The target is a bacterial protein containing a DUF3303 domain, a family name that marks a domain of unknown function; the chain shown may be only one domain of the whole protein.

Target sequence: MAKYIVEVYHSPDKIECLRTIQIFLSSGSHFLTHADWGCLDGEHKAWFIMDVDRKEEALRIVPSFYRKNTKIIKLSRFNLQEVENLLKQHEI

The binder is a nanobody, a single antibody domain that grips mainly through three loops, CDR1, CDR2 and CDR3. Numbering here simply runs along each chain as shown, not by an antibody scheme.

Starting binder sequence: QVQLQESGGGLVQAGGSLRLSCAASGRISSIAAVGWFRQAPGKEREFVAAILWSGGNTYDADSVKGRFAISRDNAKNTVYLQMNSLKPEDTAVYYCAAGKIVFDADSESEYDYWGQGTQVTVSS

The site on the target combines a helix carrying Glu16, the loop residue Ser27, and a loop running from Ser64 to Lys68. In the starting model, target Phe65 is the centre of attention: Ala33 of CDR1, Ala50, Leu52 and Asn57 of CDR2, and Val102 and Ala105 of CDR3 all pack against it. Polar contacts surround this greasy core. The binder's Ser54 and Gly55 reach target Glu16, its Thr58 and Asp60 reach target Lys68, and its Asp104 pairs with target Arg67. The structures, and every effect on binding described here, come from a prediction model; treat them as reasonable guesses, since nothing has been measured. Each round makes one edit to the template, the best design so far.

I'd welcome your opinion on whether Ala105Ile, in CDR3, pushes the predicted affinity of the binder up or down.

Result: Down, and by a large margin in the prediction, so the template stays as it is. Ala105 packs its small side chain on target Phe65, while its backbone hydrogen-bonds to target Ser64. With isoleucine the model no longer settles on a placement it trusts, so there are no new contacts to read. A likely reason is size: isoleucine is much bulkier than alanine.

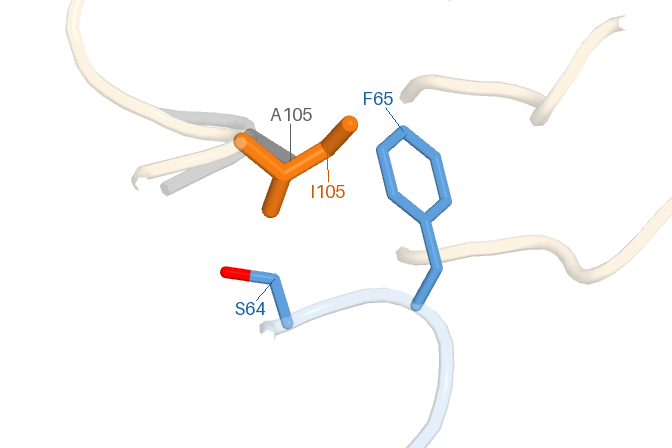
Close-up of Ala105Ile laid onto the earlier design's pose, with the old side chain gray, the new one orange, and target Ser64 and Phe65 blue. In every panel, a dashed line is a polar contact in that particular model; only those that persist from model to model count as bonds in the text.

Give a verdict on Leu52Val, in CDR2: tighter, looser, or same predicted binding?

Result: Looser, according to the model, and the template is unchanged. Leu52 packs on target Phe65 and Tyr66. The valine version yields no pose the model is sure of, so its contacts can't be compared. Valine is nonpolar too, but smaller, and may fill less of the space beside those two rings.

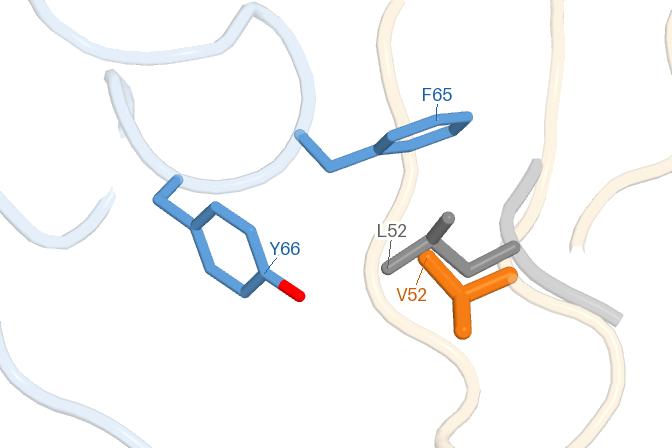
Close-up of Leu52Val, with target Phe65 and Tyr66 drawn.

If Thr58Val, in CDR2, were adopted, would it be worth keeping for binding purposes?

Result: Not especially; predicted binding barely changes, and the template stays. Thr58 hydrogen-bonds to target Lys68. Valine can't do so through its side chain, and it only grazes target Phe65 and Lys68. The neighbouring salt bridge between the binder's Asp60 and target Lys68 disappears as well. Losing both without a clear penalty suggests that these contacts at Lys68 contribute little to the prediction.

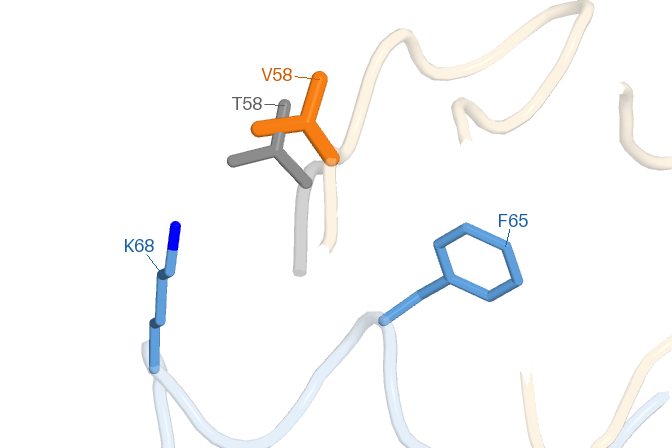
Close-up of Thr58Val, with target Phe65 and Lys68 drawn.

I only have budget for variants predicted to improve binding. Does Ile51Arg, in CDR2, qualify?

Result: It qualifies; predicted binding goes up, and the edited design becomes the new template. The contacts offer no explanation. Ile51 makes only slight contact with target Phe65, and so does the arginine that replaces it. The edit swaps a nonpolar side chain for a long, positively charged one, but no new partner on the target appears, so the cause of the gain stays open.

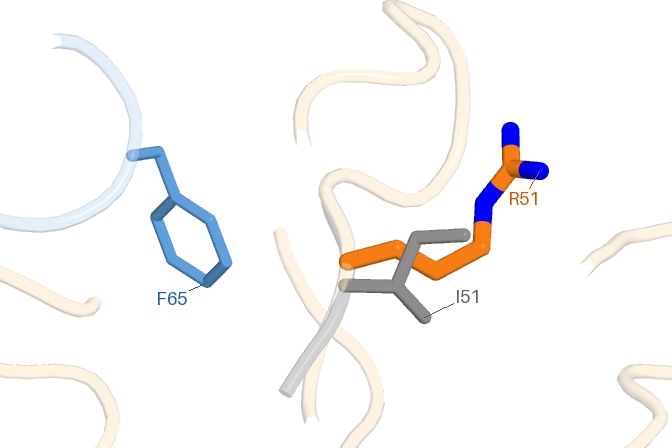
Close-up of Ile51Arg, with target Phe65 drawn.

Is predicted binding to the target preserved in the Gly55Tyr variant, another CDR2 edit?

Result: No, it's reduced in the model, so the template keeps its glycine. Gly55 has no side chain to speak of and uses its backbone to hydrogen-bond to target Glu16. Tyrosine instead lays its ring against target Ser11 and Glu16, and that backbone bond is gone. Elsewhere, the salt bridge from the binder's Asp104 to target Arg67 is lost. The added bulk probably disturbs a close approach that glycine allows.

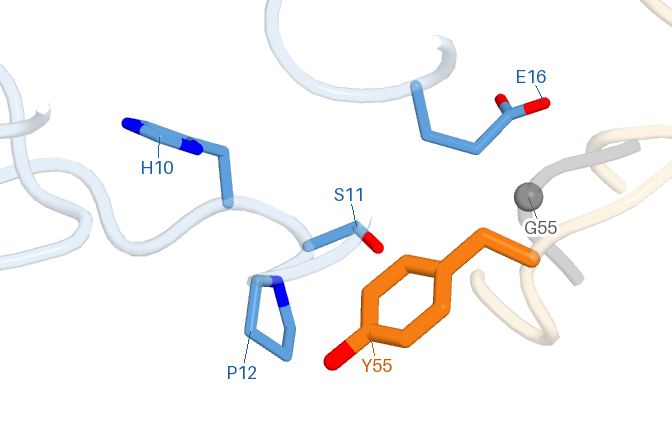
Close-up of Gly55Tyr, with target His10, Ser11, Pro12 and Glu16 drawn.

I'd welcome your opinion on whether Phe103Ile, in CDR3, pushes the predicted affinity up or down.

Result: Up, the model says, and the isoleucine is carried into the new template. Phe103 packs on target Ile23, Ser26 and Ser27, and its backbone bonds to target Ser64. Ile103 still packs on Ile23 and Ser27, trades Ser26 for target Pro63, and keeps a backbone-to-backbone hydrogen bond with Ser64. The binder's Ala32 also gains contact with target Arg19. Perhaps the smaller nonpolar side chain simply fits this patch better than the large ring.

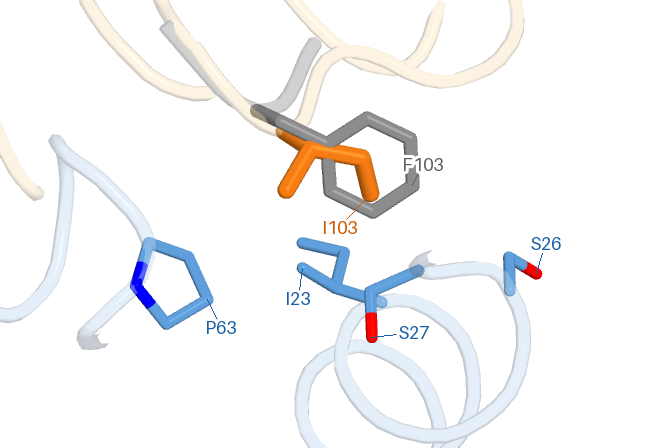
Close-up of Phe103Ile, with target Ile23, Ser26, Ser27 and Pro63 drawn.

Give a verdict on Lys100Thr, in CDR3: tighter, looser, or same predicted binding?

Result: Same, or close to it, in the prediction; the template keeps its lysine. Lys100 makes only passing contact with target Arg19, and Thr100 has no lasting contact at all. Since lysine and arginine are both positively charged, little attraction is expected there to begin with. Around it, the binder's Ile101 shifts from target Ser26 to Gln22, while Ala32 loses Arg19 and Ser54 loses its hydrogen bond to Glu16.

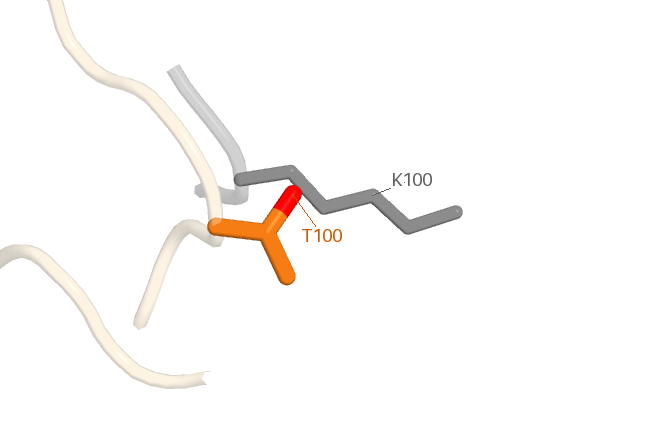
Close-up of Lys100Thr, where no target residue is close enough to be drawn.

If Val102Phe, in CDR3, were adopted, would it be worth keeping for binding purposes?

Result: No, predicted binding declines sharply with it, and the template is kept. Val102 packs on target Phe65, and so does Phe102, so the direct contact survives. The changes lie around it: the binder's Ile103 gains a backbone hydrogen bond to target Ser64 but leaves Ile23, Ala32 leaves Arg19, and Ser54 loses its bond to Glu16. The larger side chain may be too big for a tightly packed spot.

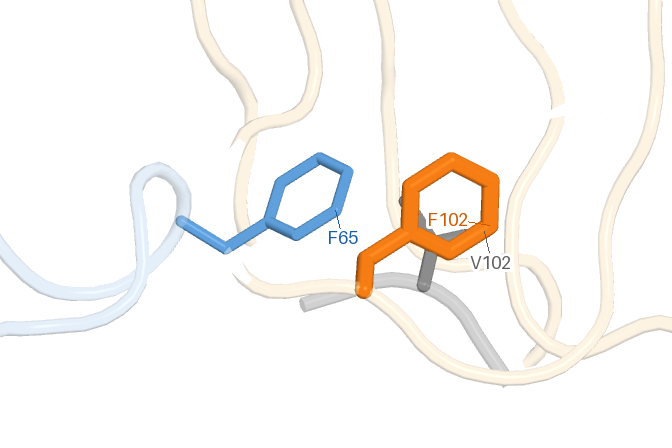
Close-up of Val102Phe, with target Phe65 drawn.

I only have budget for variants predicted to improve binding. Does Ala50His, in CDR2, qualify?

Result: It doesn't; predicted binding goes down, and far down, so the template stands. Ala50 is a small nonpolar residue packed on target Phe65. Once histidine takes its place, the model can't commit to any arrangement of the two chains. Histidine is both larger and more polar than alanine, and either property could be the trouble beside a greasy ring.

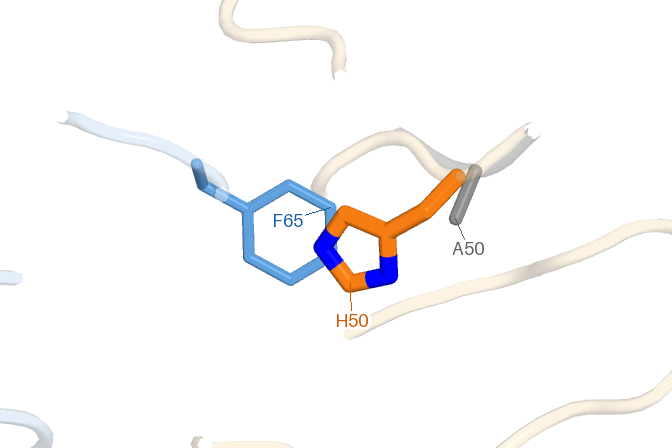
Close-up of Ala50His laid onto the earlier design's pose, with target Phe65 drawn.

Is predicted binding to the target preserved in the Leu52Phe variant, back in CDR2?

Result: No, it's reduced, and the template retains leucine. In the current template Leu52 packs on target Phe65. Phe52 touches more of the target, packing on Ile23, Phe65 and Tyr66, yet contacts vanish elsewhere: the binder's Ser54 loses its hydrogen bond to Glu16, Ile101 leaves Ser26, and Ile103 leaves Pro63. The bulkier ring may gain its own contacts at the expense of its neighbours'.

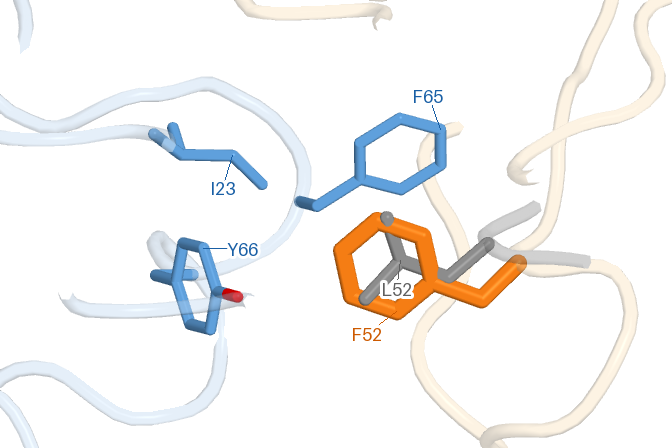
Close-up of Leu52Phe, with target Ile23, Phe65 and Tyr66 drawn.

I'd welcome your opinion on whether Leu52Met, at the same position, pushes the predicted affinity up or down.

Result: Neither direction, it seems from the model, and the template doesn't change. Met52 keeps the packing on target Phe65 and adds Ile23. Against that, the binder's Ala32 loses Arg19, Ser54 loses its bond to Glu16, and Ile101 moves from Ser26 to Gln22. Methionine is nonpolar and close to leucine in size, which plausibly explains why it is tolerated.

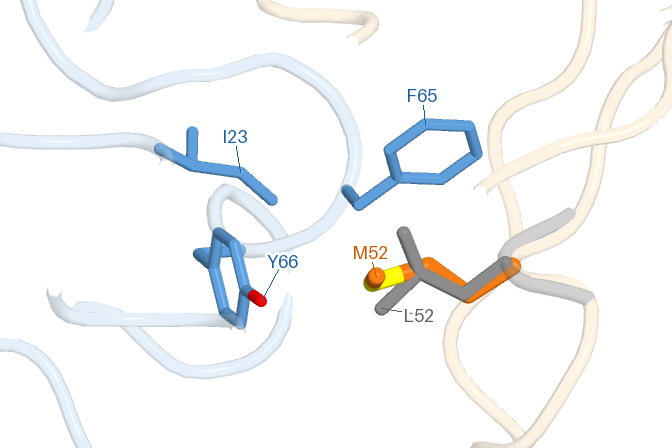
Close-up of Leu52Met, with target Ile23, Phe65 and Tyr66 drawn.

Give a verdict on Ala50Glu, in CDR2: tighter, looser, or same predicted binding?

Result: Looser, by a wide margin in the prediction, so Ala50 remains in the template. Its packing on target Phe65 has no readable replacement, because the model finds no arrangement it can stand behind. Glutamate is larger than alanine and negatively charged, a poor match for a nonpolar aromatic ring.

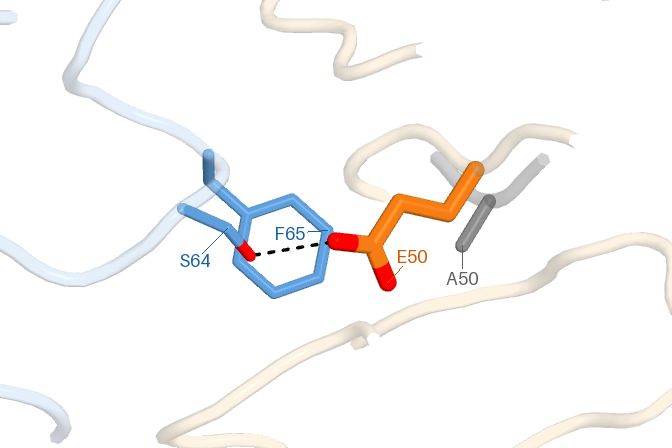
Close-up of Ala50Glu, with target Ser64 and Phe65 drawn.

If Ser54Arg, in CDR2, were adopted, would it be worth keeping for binding purposes?

Result: Yes, predicted binding improves with it, and Arg54 enters the new template. Ser54 has a single hydrogen bond to target Glu16. Arg54 forms salt bridges with both Asp13 and Glu16 of the target and packs along Ile15 and Glu16. The binder's Leu52 also picks up Tyr66, and Ile101 exchanges Ser26 for Gln22. A positive charge facing two negative ones is the natural explanation.

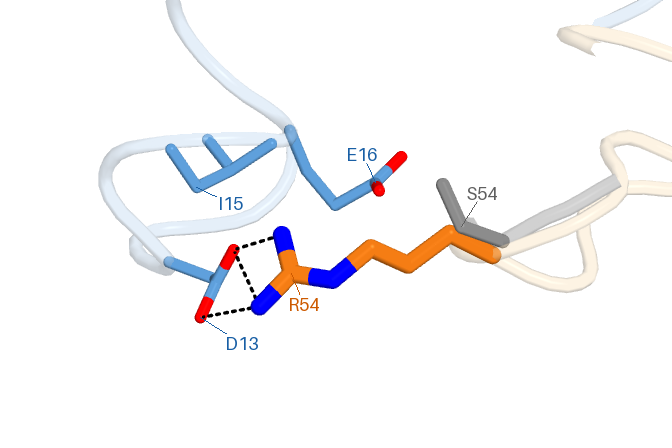
Close-up of Ser54Arg, with target Asp13, Ile15 and Glu16 drawn.

I only have budget for variants predicted to improve binding. Does Asp104Tyr, in CDR3, qualify?

Result: It qualifies; the model has binding going up, and the tyrosine joins the new template. In the current template Asp104 only skims target Ser64 and Arg67. Tyr104 packs on target Ile61 and Pro63, and its side chain hydrogen-bonds to the backbone of Ile61. Nearby, the binder's Ile101 gains Ser26 while Ile103 gives it up. A large aromatic side chain that can also hydrogen-bond seems to suit this mostly nonpolar patch better than a short acid.

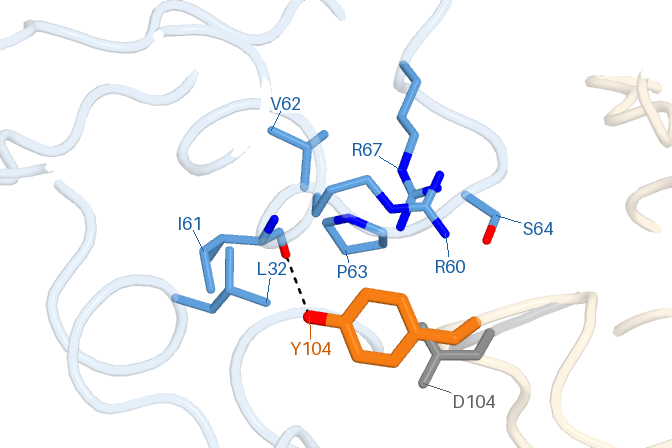
Close-up of Asp104Tyr, with target Leu32, Arg60, Ile61, Val62, Pro63, Ser64 and Arg67 drawn.

Is predicted binding to the target preserved in the Val102Glu variant, in CDR3?

Result: No, it's greatly reduced in the prediction, and the template keeps valine. Val102 packs firmly on target Phe65, whereas Glu102 has only faint contact with Phe65 and Ile23. Both of those target residues are nonpolar, so a charged side chain has little to gain beside them, and glutamate is also larger than valine.

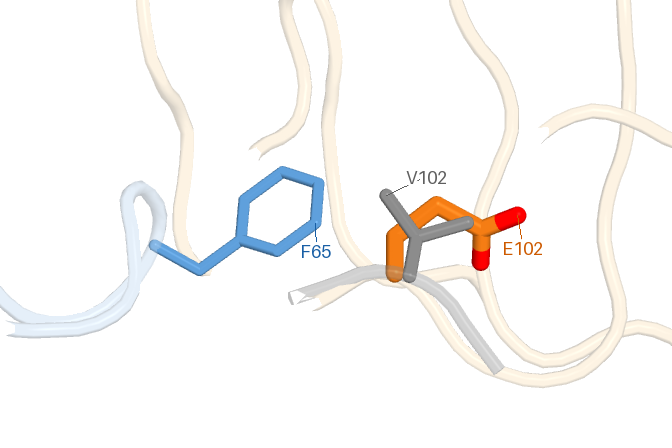
Close-up of Val102Glu, with target Phe65 drawn.

I'd welcome your opinion on whether Ala105Gly, in CDR3, pushes the predicted affinity up or down.

Result: Down, in the model's view, and the template holds on to alanine. Ala105 packs on target Phe65 and bonds through its backbone to Ser64; Gly105 has no steady contact with the target. The binder's Tyr104 takes up a backbone hydrogen bond to Ser64 and Ile103 gains Ser26, but Tyr59 loses its hydrogen bond to Arg67. Removing even alanine's small side chain probably costs packing on Phe65.

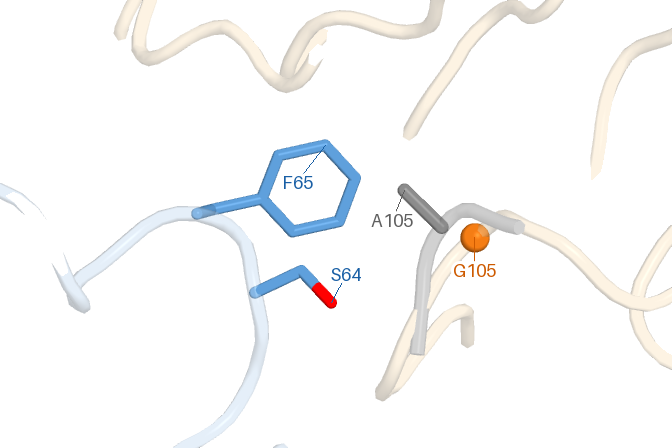
Close-up of Ala105Gly, with target Ser64 and Phe65 drawn.

Give a verdict on Asp106Ile, in CDR3: tighter, looser, or same predicted binding?

Result: Same, as far as the model can tell, so the template is left alone. Neither Asp106 nor Ile106 has a steady contact with the target. The only shift is next door, where target Ser26 passes from the binder's Ile101 to its Ile103. With no partner gained or lost at position 106, a flat prediction is unsurprising.

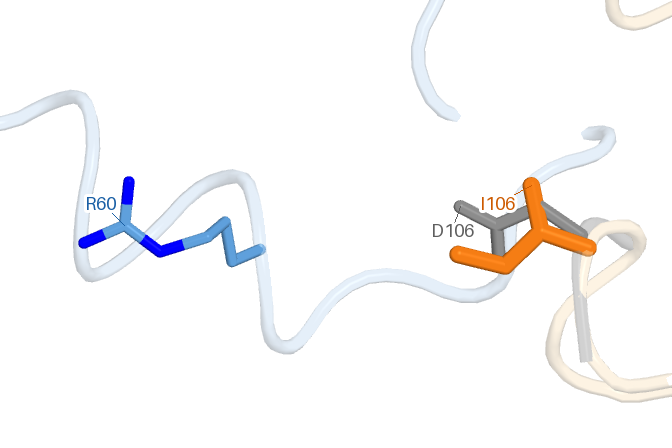
Close-up of Asp106Ile, with target Arg60 drawn.

If Ile103His, in CDR3, were adopted, would it be worth keeping for binding purposes?

Result: Not especially; predicted binding barely changes, and isoleucine stays in the template. Ile103 packs on target Ile23, Ser27 and Pro63. His103 packs on Ile23, Ser26 and Ser27, and adds hydrogen bonds to Ser26 and to the backbone of Ile23. Both keep the backbone pairing with Ser64. The binder's Ile101 loses Ser26. The new polar contacts may be offset by the lost nonpolar ones.

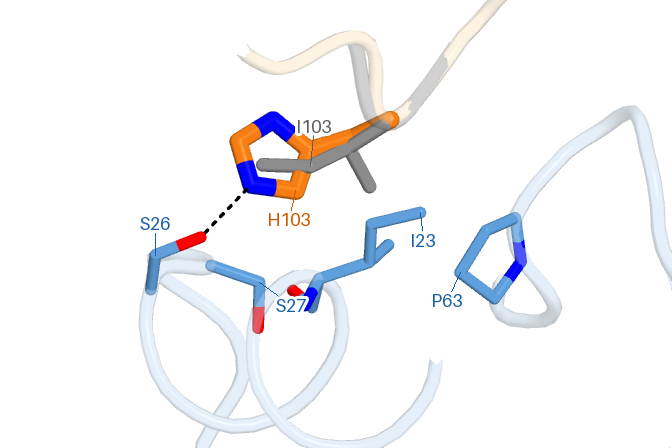
Close-up of Ile103His, with target Ile23, Ser26, Ser27 and Pro63 drawn.

I only have budget for variants predicted to improve binding. Does Tyr59Thr, in CDR2, qualify?

Result: It doesn't; predicted binding is flat, and the template keeps tyrosine. Tyr59 packs on target Ser64 and Phe65 and hydrogen-bonds to Arg67. Thr59 retains only the packing on Phe65, while the neighbouring Thr58 of the binder gains a backbone hydrogen bond to Lys68. Perhaps the contact with Phe65 is the part that matters here, since the rest goes at no clear cost.

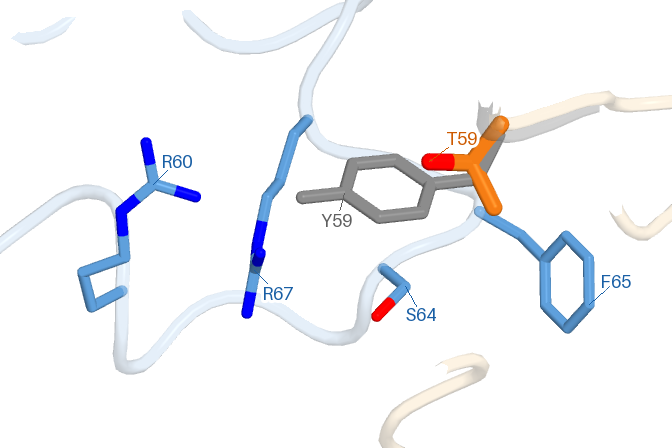
Close-up of Tyr59Thr, with target Arg60, Ser64, Phe65 and Arg67 drawn.

The best design overall is therefore the template that has stood since Asp104Tyr. It differs from the starting binder by four edits, Ile51Arg, Phe103Ile, Ser54Arg and Asp104Tyr, and is predicted to bind far better than the start.

Final binder sequence: QVQLQESGGGLVQAGGSLRLSCAASGRISSIAAVGWFRQAPGKEREFVAARLWRGGNTYDADSVKGRFAISRDNAKNTVYLQMNSLKPEDTAVYYCAAGKIVIYADSESEYDYWGQGTQVTVSS

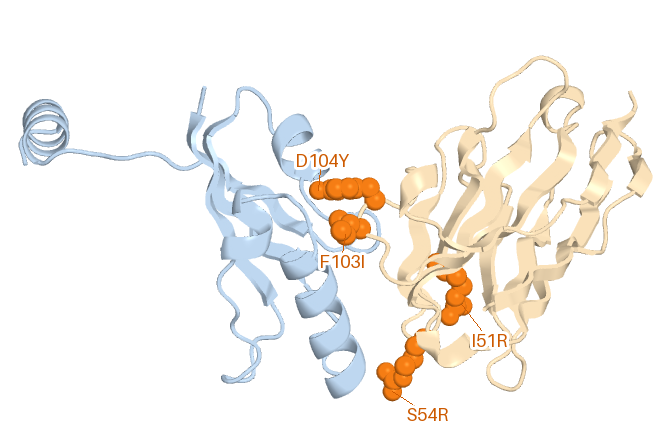
The whole final complex, with the target pale blue, the binder pale orange, and the side chains that differ from the start shown as orange spheres.

What does this target want from a binder? The predictions favor a compact, nonpolar cradle around target Phe65. Positions 50 and 105 call for alanine: histidine or glutamate at 50 is predicted to be very costly, and at 105 both the larger isoleucine and the smaller glycine lose ground. Position 102 favors valine over phenylalanine or glutamate. Position 52 favors leucine or methionine, with valine and phenylalanine both predicted to be weaker.

Around that core, the predictions favor matching the target's chemistry patch by patch. Arginine at 54 suits the acidic pair Asp13 and Glu16, and glycine at 55 is better left small. Tyrosine at 104 suits Ile61 and Pro63. At 103, isoleucine is favored over phenylalanine, with histidine about equal to isoleucine. Arginine at 51 also helps in the model, though its contacts don't say why, so it is a weaker basis for a general rule.

Positions 58, 59, 100 and 106 look forgiving, at least for the single replacement tried at each. The edits to avoid, on these predictions, are those that put charge or extra bulk against Phe65 at positions 50, 102 and 105. Counting contacts is also a poor guide: phenylalanine at 52 touches more of the target than leucine does and still comes out weaker.